Interviewer: What is the target?

Designer: A DUF1918 domain-containing protein from Streptomyces, possibly just one domain of it. The site is mostly strands, with neighboring loops.

Interviewer: The target sequence is: MSVNLVVLGKEGQTSEHEGEVVHFVDGKEGQFSYSIDAGALLVWKADPAAATRVEVAYAPHAWIKVSGTRKDS

The starting antibody Fv, numbered sequentially along each chain, is: VH: EVQLVESGGGLVQPGGSLRLSCAASGFTSSDYWMHWVRQAPGKGLEWVAYINEDFDVTSYADSVKGRFTISADTSKNTAYLQMNSLRAEDTAVYYCARNDYDDDEPGLRPYWGQGTLVTVSS VL: DIQMTQSPSSLSASVGDRVTITCRASQSISDDLAWYQQKPGKAPKLLIYSADTLESGVPSRFSGSRSGTDFTLTISSLQPEDFATYYCQQLRITPFTFGQGTKVEIK

How should we read the results?

Designer: Every structure and binding effect is predicted; no binder here has been made or tested. I label antibody residues heavy or light, and unlabelled ones are the target's.

Interviewer: What does light D32F do?

Designer: Computed binding goes down sharply. The aspartate in CDR-L1 only grazes H23 and V25, and the variant has no reliable pose, so contacts cannot explain the drop.

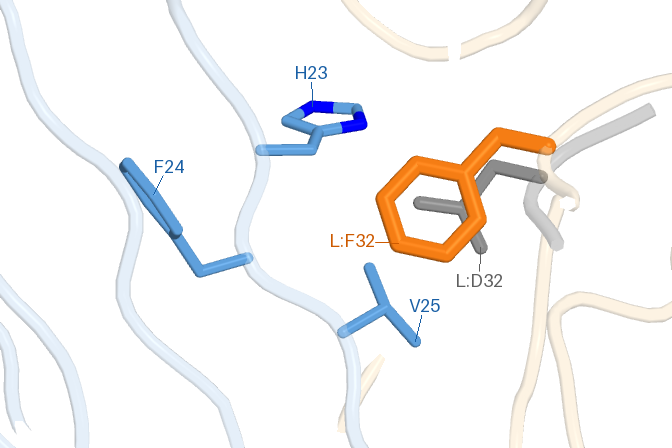
Light D32F with target H23, F24 and V25; close-ups show old side chains gray, new ones orange and target residues blue. Each close-up shows one of several predicted models, with close polar atoms joined by dashes; the text counts only contacts that most of the models share.

Interviewer: And heavy F55S?

Designer: Predicted affinity decreases. The CDR-H2 phenylalanine lies across N4, L5, V6, K65, V66 and S67, with a backbone hydrogen bond to K65. Serine holds no stable contact, probably being too small to cover that surface.

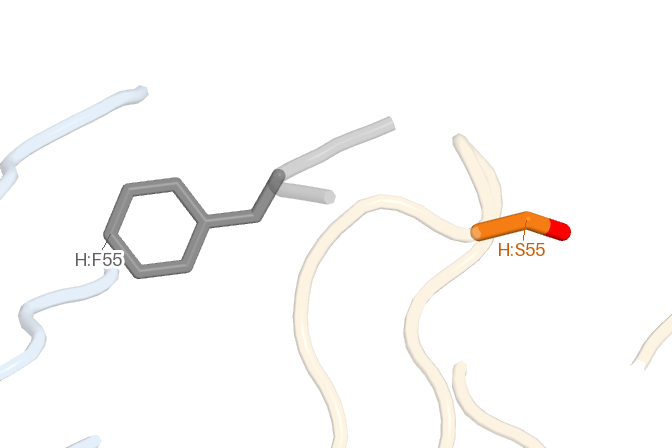
Heavy F55S, with the old binder overlaid on the new pose.

Interviewer: What about heavy Y50L?

Designer: Computed binding goes up, making this the current lead. Tyrosine touches V21 and hydrogen-bonds to H23; leucine keeps only V21. However, heavy W33 gains N4 and V21, and heavy D56 bonds to H17. The smaller side chain may let its neighbors settle closer.

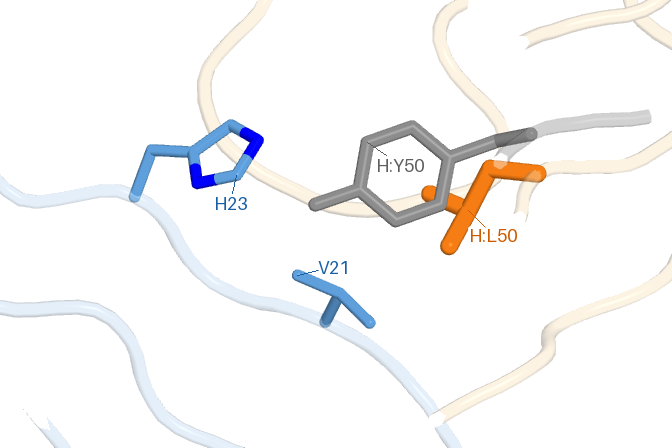
Heavy Y50L with target V21 and H23.

Interviewer: Heavy L50M/F55Y?

Designer: The calculation strongly disfavors the pair. Methionine still meets V21, but tyrosine retains just S67 and the K65 bond, and heavy T58 loses its backbone bond to G19. The hydroxyl may fit poorly, though neither mutation is isolated.

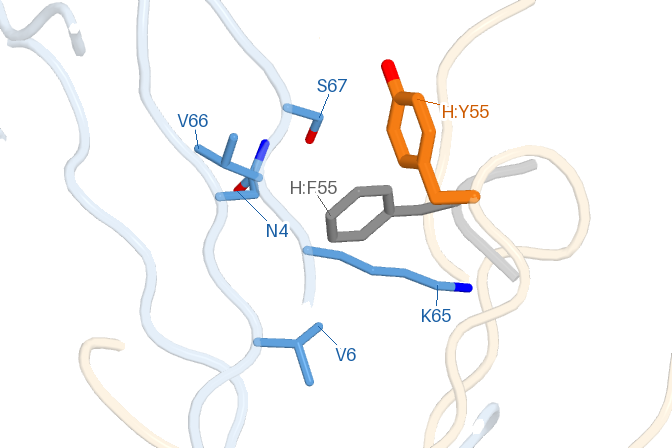
Heavy F55Y with target N4, V6, K65, V66 and S67.

Interviewer: How does light D32Y fare?

Designer: It is predicted to be harmful. Tyrosine keeps the aspartate's V25 contact, adds F24 and hydrogen-bonds to the V25 backbone, while light R92 loses a salt bridge to E55. Local gains may be outweighed by disturbing a neighbor.

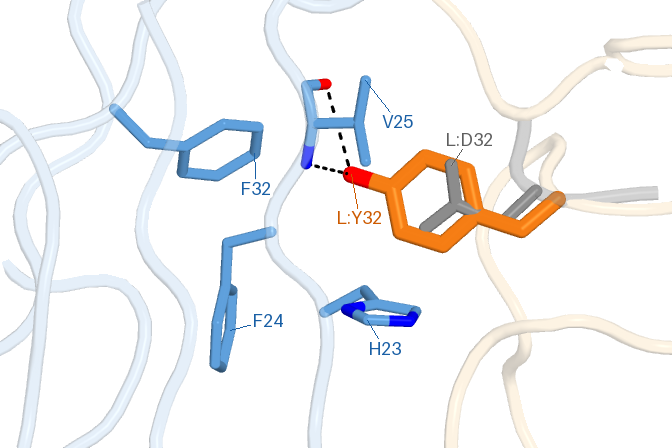
Light D32Y with target H23, F24, V25 and F32.

Interviewer: What happens with heavy Y101S?

Designer: Predicted affinity hardly moves, and the current lead stays. The CDR-H3 tyrosine touches S2 and V25 and bonds to N4; serine keeps none of this. Gains elsewhere, including a salt bridge from heavy D56 to K65, may compensate.

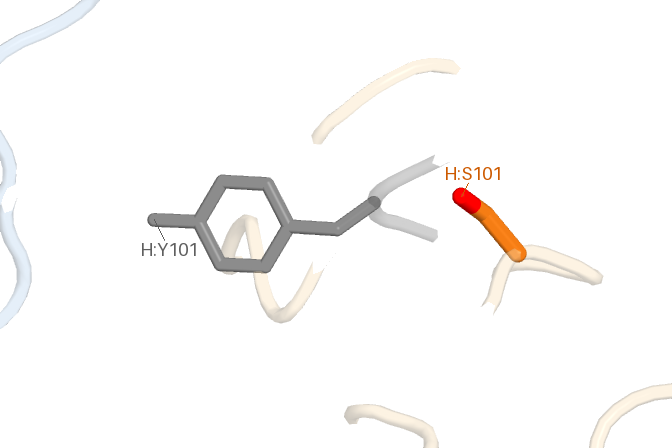
Heavy Y101S, with the old binder overlaid on the new pose.

Interviewer: Heavy S59F/light F96L?

Designer: Computed binding goes down. The new phenylalanine trades serine's bond to the G19 backbone for contact with V6, E16 and G19 through V21, while leucine lets go of H23. Heavy L50 loses V21 and heavy D56 loses H17, suggesting crowding in CDR-H2, but either mutation could be responsible.

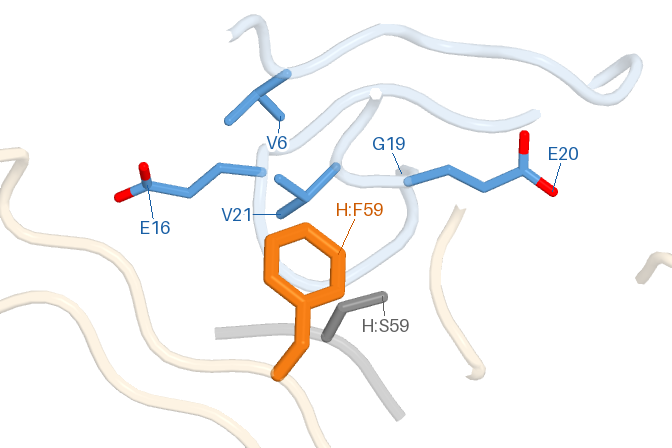
Heavy S59F with target V6, E16, G19, E20 and V21.

Interviewer: And heavy F55M?

Designer: Predicted affinity decreases steeply. Methionine finds no steady hold on the ring's patch around V6 and K65, and heavy L50 and D56 lose V21 and H17, respectively. A flexible hydrophobic chain apparently cannot replace a flat ring here.

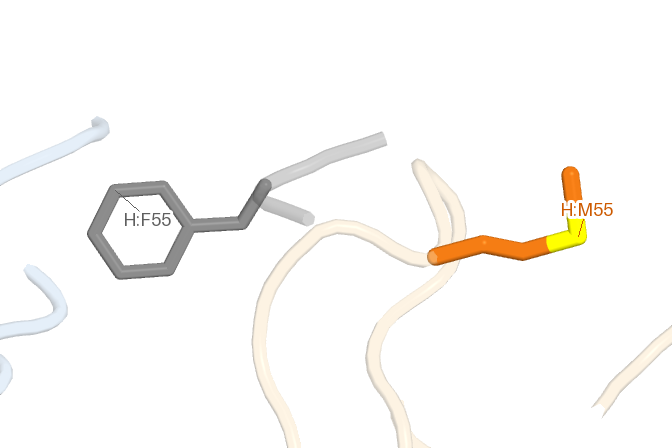
Heavy F55M, with the old binder overlaid on the new pose.

Interviewer: What about light F96N?

Designer: It is predicted to be harmless, without displacing the current lead. Asparagine gives up the phenylalanine's contact with H23, so that CDR-L3 contact seems dispensable.

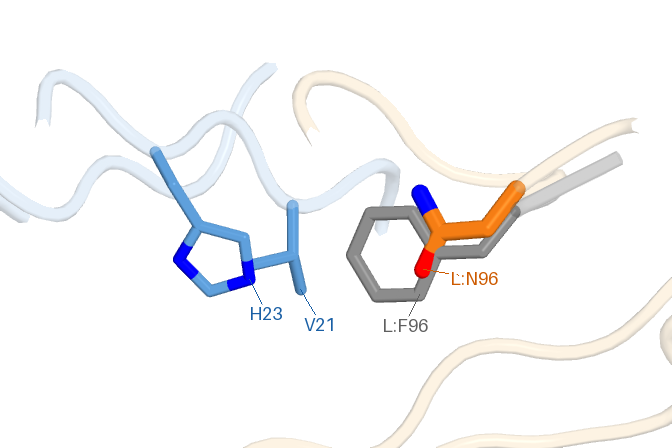
Light F96N with target V21 and H23.

Interviewer: Heavy Y101L?

Designer: Computed binding stays about level, so we keep tyrosine. Leucine merely brushes S2, dropping V25 and the N4 bond. Together with the serine result, this suggests the ring contributes little overall.

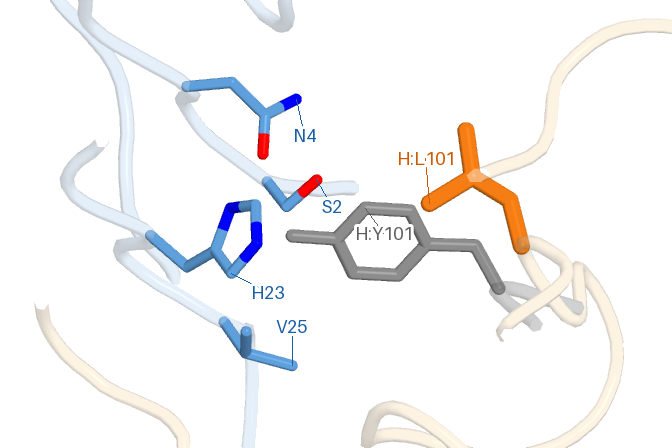
Heavy Y101L with target S2, N4, H23 and V25.

Interviewer: What does light R92H do?

Designer: The calculation favors it, and it becomes the current lead. Histidine preserves arginine's bonds to the H23 backbone and its F24 contact, and adds V22, though the E55 salt bridge goes. A compact ring may suit this hydrophobic stretch better than a long, charged chain.

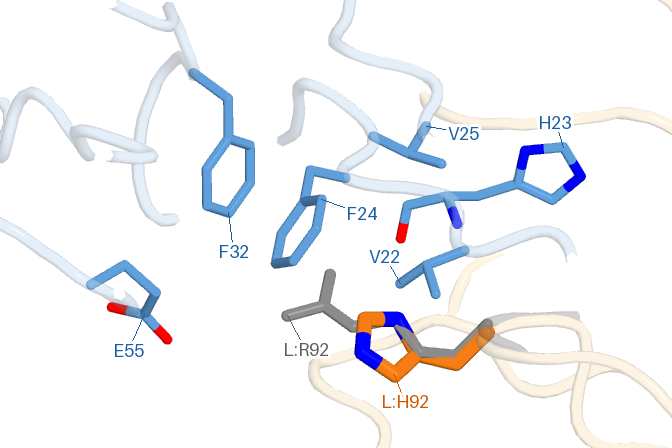
Light R92H with target V22, H23, F24, V25, F32 and E55.

Interviewer: And light S30Y/D32Y?

Designer: Predicted affinity increases, and both mutations join the current lead. The serine and aspartate hardly reach the target. Light Y30 now nestles against F24, E29, F32 and E55, hydrogen-bonding to E55, while light Y32 covers F24 and V25 and bonds to the V25 backbone.

Interviewer: Why would light D32Y behave differently now?

Designer: Perhaps because there is no longer an arginine salt bridge to disturb, and light Y30 engages E55 instead. Light S30Y never appears alone, so the credit belongs to the pair in this background.

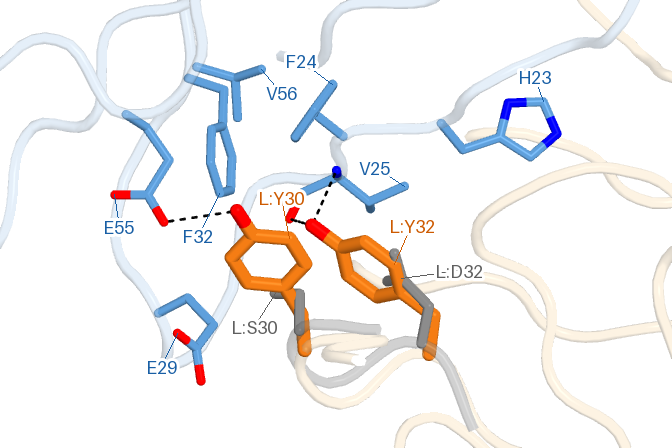
Light S30Y/D32Y with target H23, F24, V25, E29, F32, E55 and V56.

Interviewer: Heavy T58V/light L91G?

Designer: The calculation is essentially indifferent, so neither is kept. Valine loses threonine's side-chain bond to H17 and touches E18, but retains the backbone bonds to H17 and G19, which probably matter more. Glycine, like leucine, only skims H23.

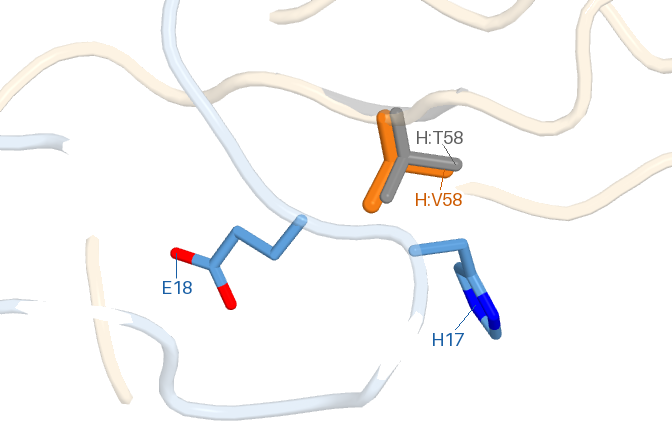
Heavy T58V with target H17 and E18.

Interviewer: How about light D31E?

Designer: Predicted affinity is about unchanged, and the aspartate stays. It scarcely meets K28, whereas the longer glutamate bonds to that residue's backbone but approaches the negative E29. Attraction and repulsion may cancel.

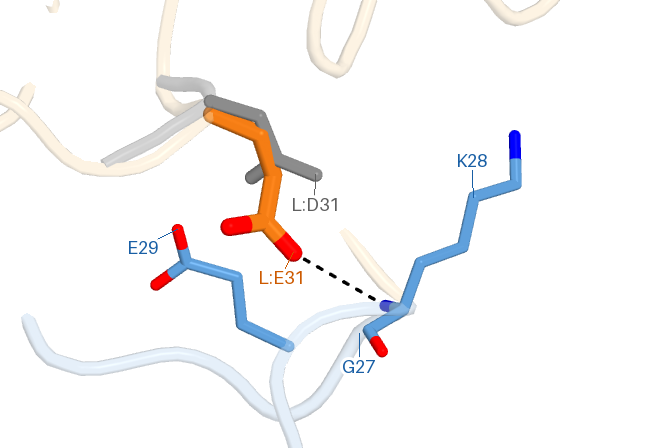
Light D31E with target G27, K28 and E29.

Interviewer: Heavy D56P?

Designer: It is predicted to be harmless, but is not carried forward. Proline still touches H17 and keeps the backbone bond to K65. The hydrogen bond to H17 disappears, as does heavy F55's bond to K65, so neither seems essential.

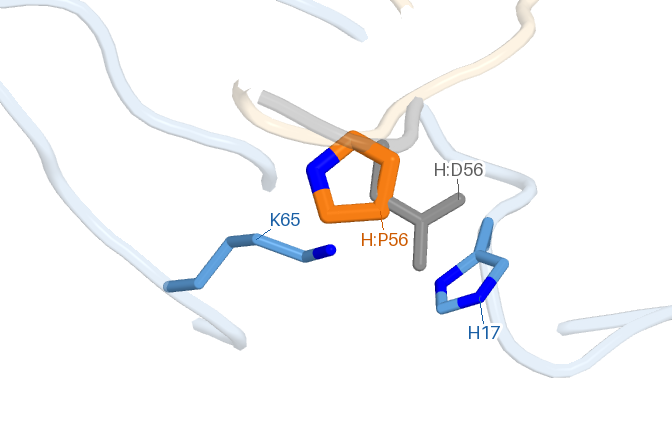
Heavy D56P with target H17 and K65.

Interviewer: And heavy F55M on the current lead?

Designer: Computed binding goes down. Methionine again fails to hold the phenylalanine's patch, and heavy D56 loses both H17 and K65. The ring seems to steady the surrounding loop too.

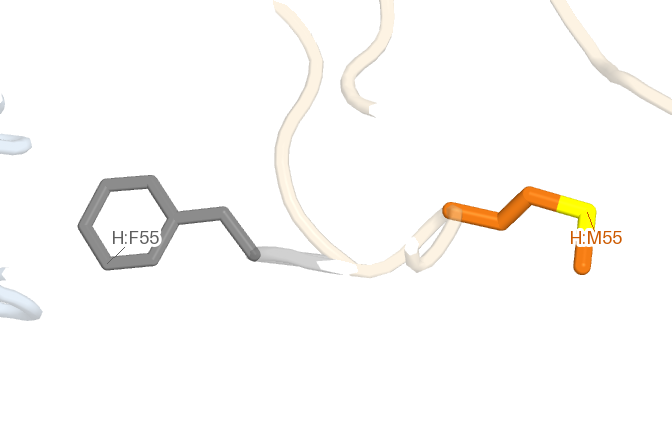
Heavy F55M, with the old binder overlaid on the new pose.

Interviewer: Which design comes out best?

Designer: The one carrying heavy Y50L and light S30Y/D32Y/R92H. Its predicted affinity is far above the start's, and its interface is modelled with confidence.

Its sequence is: VH: EVQLVESGGGLVQPGGSLRLSCAASGFTSSDYWMHWVRQAPGKGLEWVALINEDFDVTSYADSVKGRFTISADTSKNTAYLQMNSLRAEDTAVYYCARNDYDDDEPGLRPYWGQGTLVTVSS VL: DIQMTQSPSSLSASVGDRVTITCRASQSIYDYLAWYQQKPGKAPKLLIYSADTLESGVPSRFSGSRSGTDFTLTISSLQPEDFATYYCQQLHITPFTFGQGTKVEIK

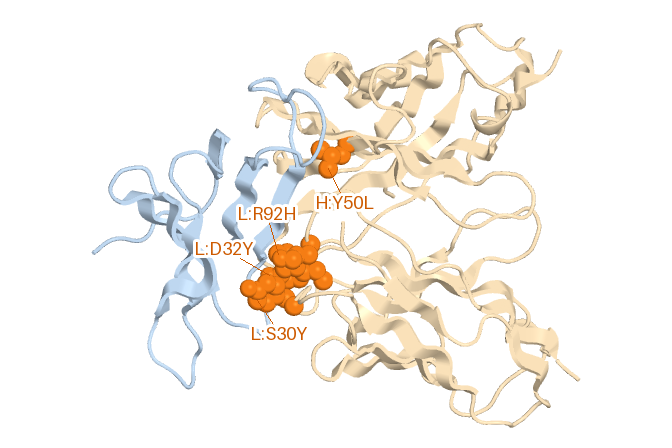
The final complex, target pale blue and binder pale orange, with side chains that differ from the start as orange spheres.

Interviewer: What does this target want from a binder?

Designer: The predictions favor phenylalanine at heavy 55, over the patch around V6 and K65, and leucine rather than tyrosine at heavy 50, beside V21. Around F24 they favor histidine at light 92 with tyrosines at light 30 and 32, whose rings cover hydrophobic surface while their hydroxyls can reach polar partners.

Backbone bonds run through the modelled interface, from heavy T58 to H17 and G19, and from light H92 and T94 to H23 and V21. Heavy 56, 58 and 101 and light 31, 91 and 96 tolerate at least some change.

The calculation argues against serine or methionine at heavy 55, the pairs heavy L50M/F55Y and heavy S59F/light F96L, and an aromatic at light 32 while light S30 and R92 remain.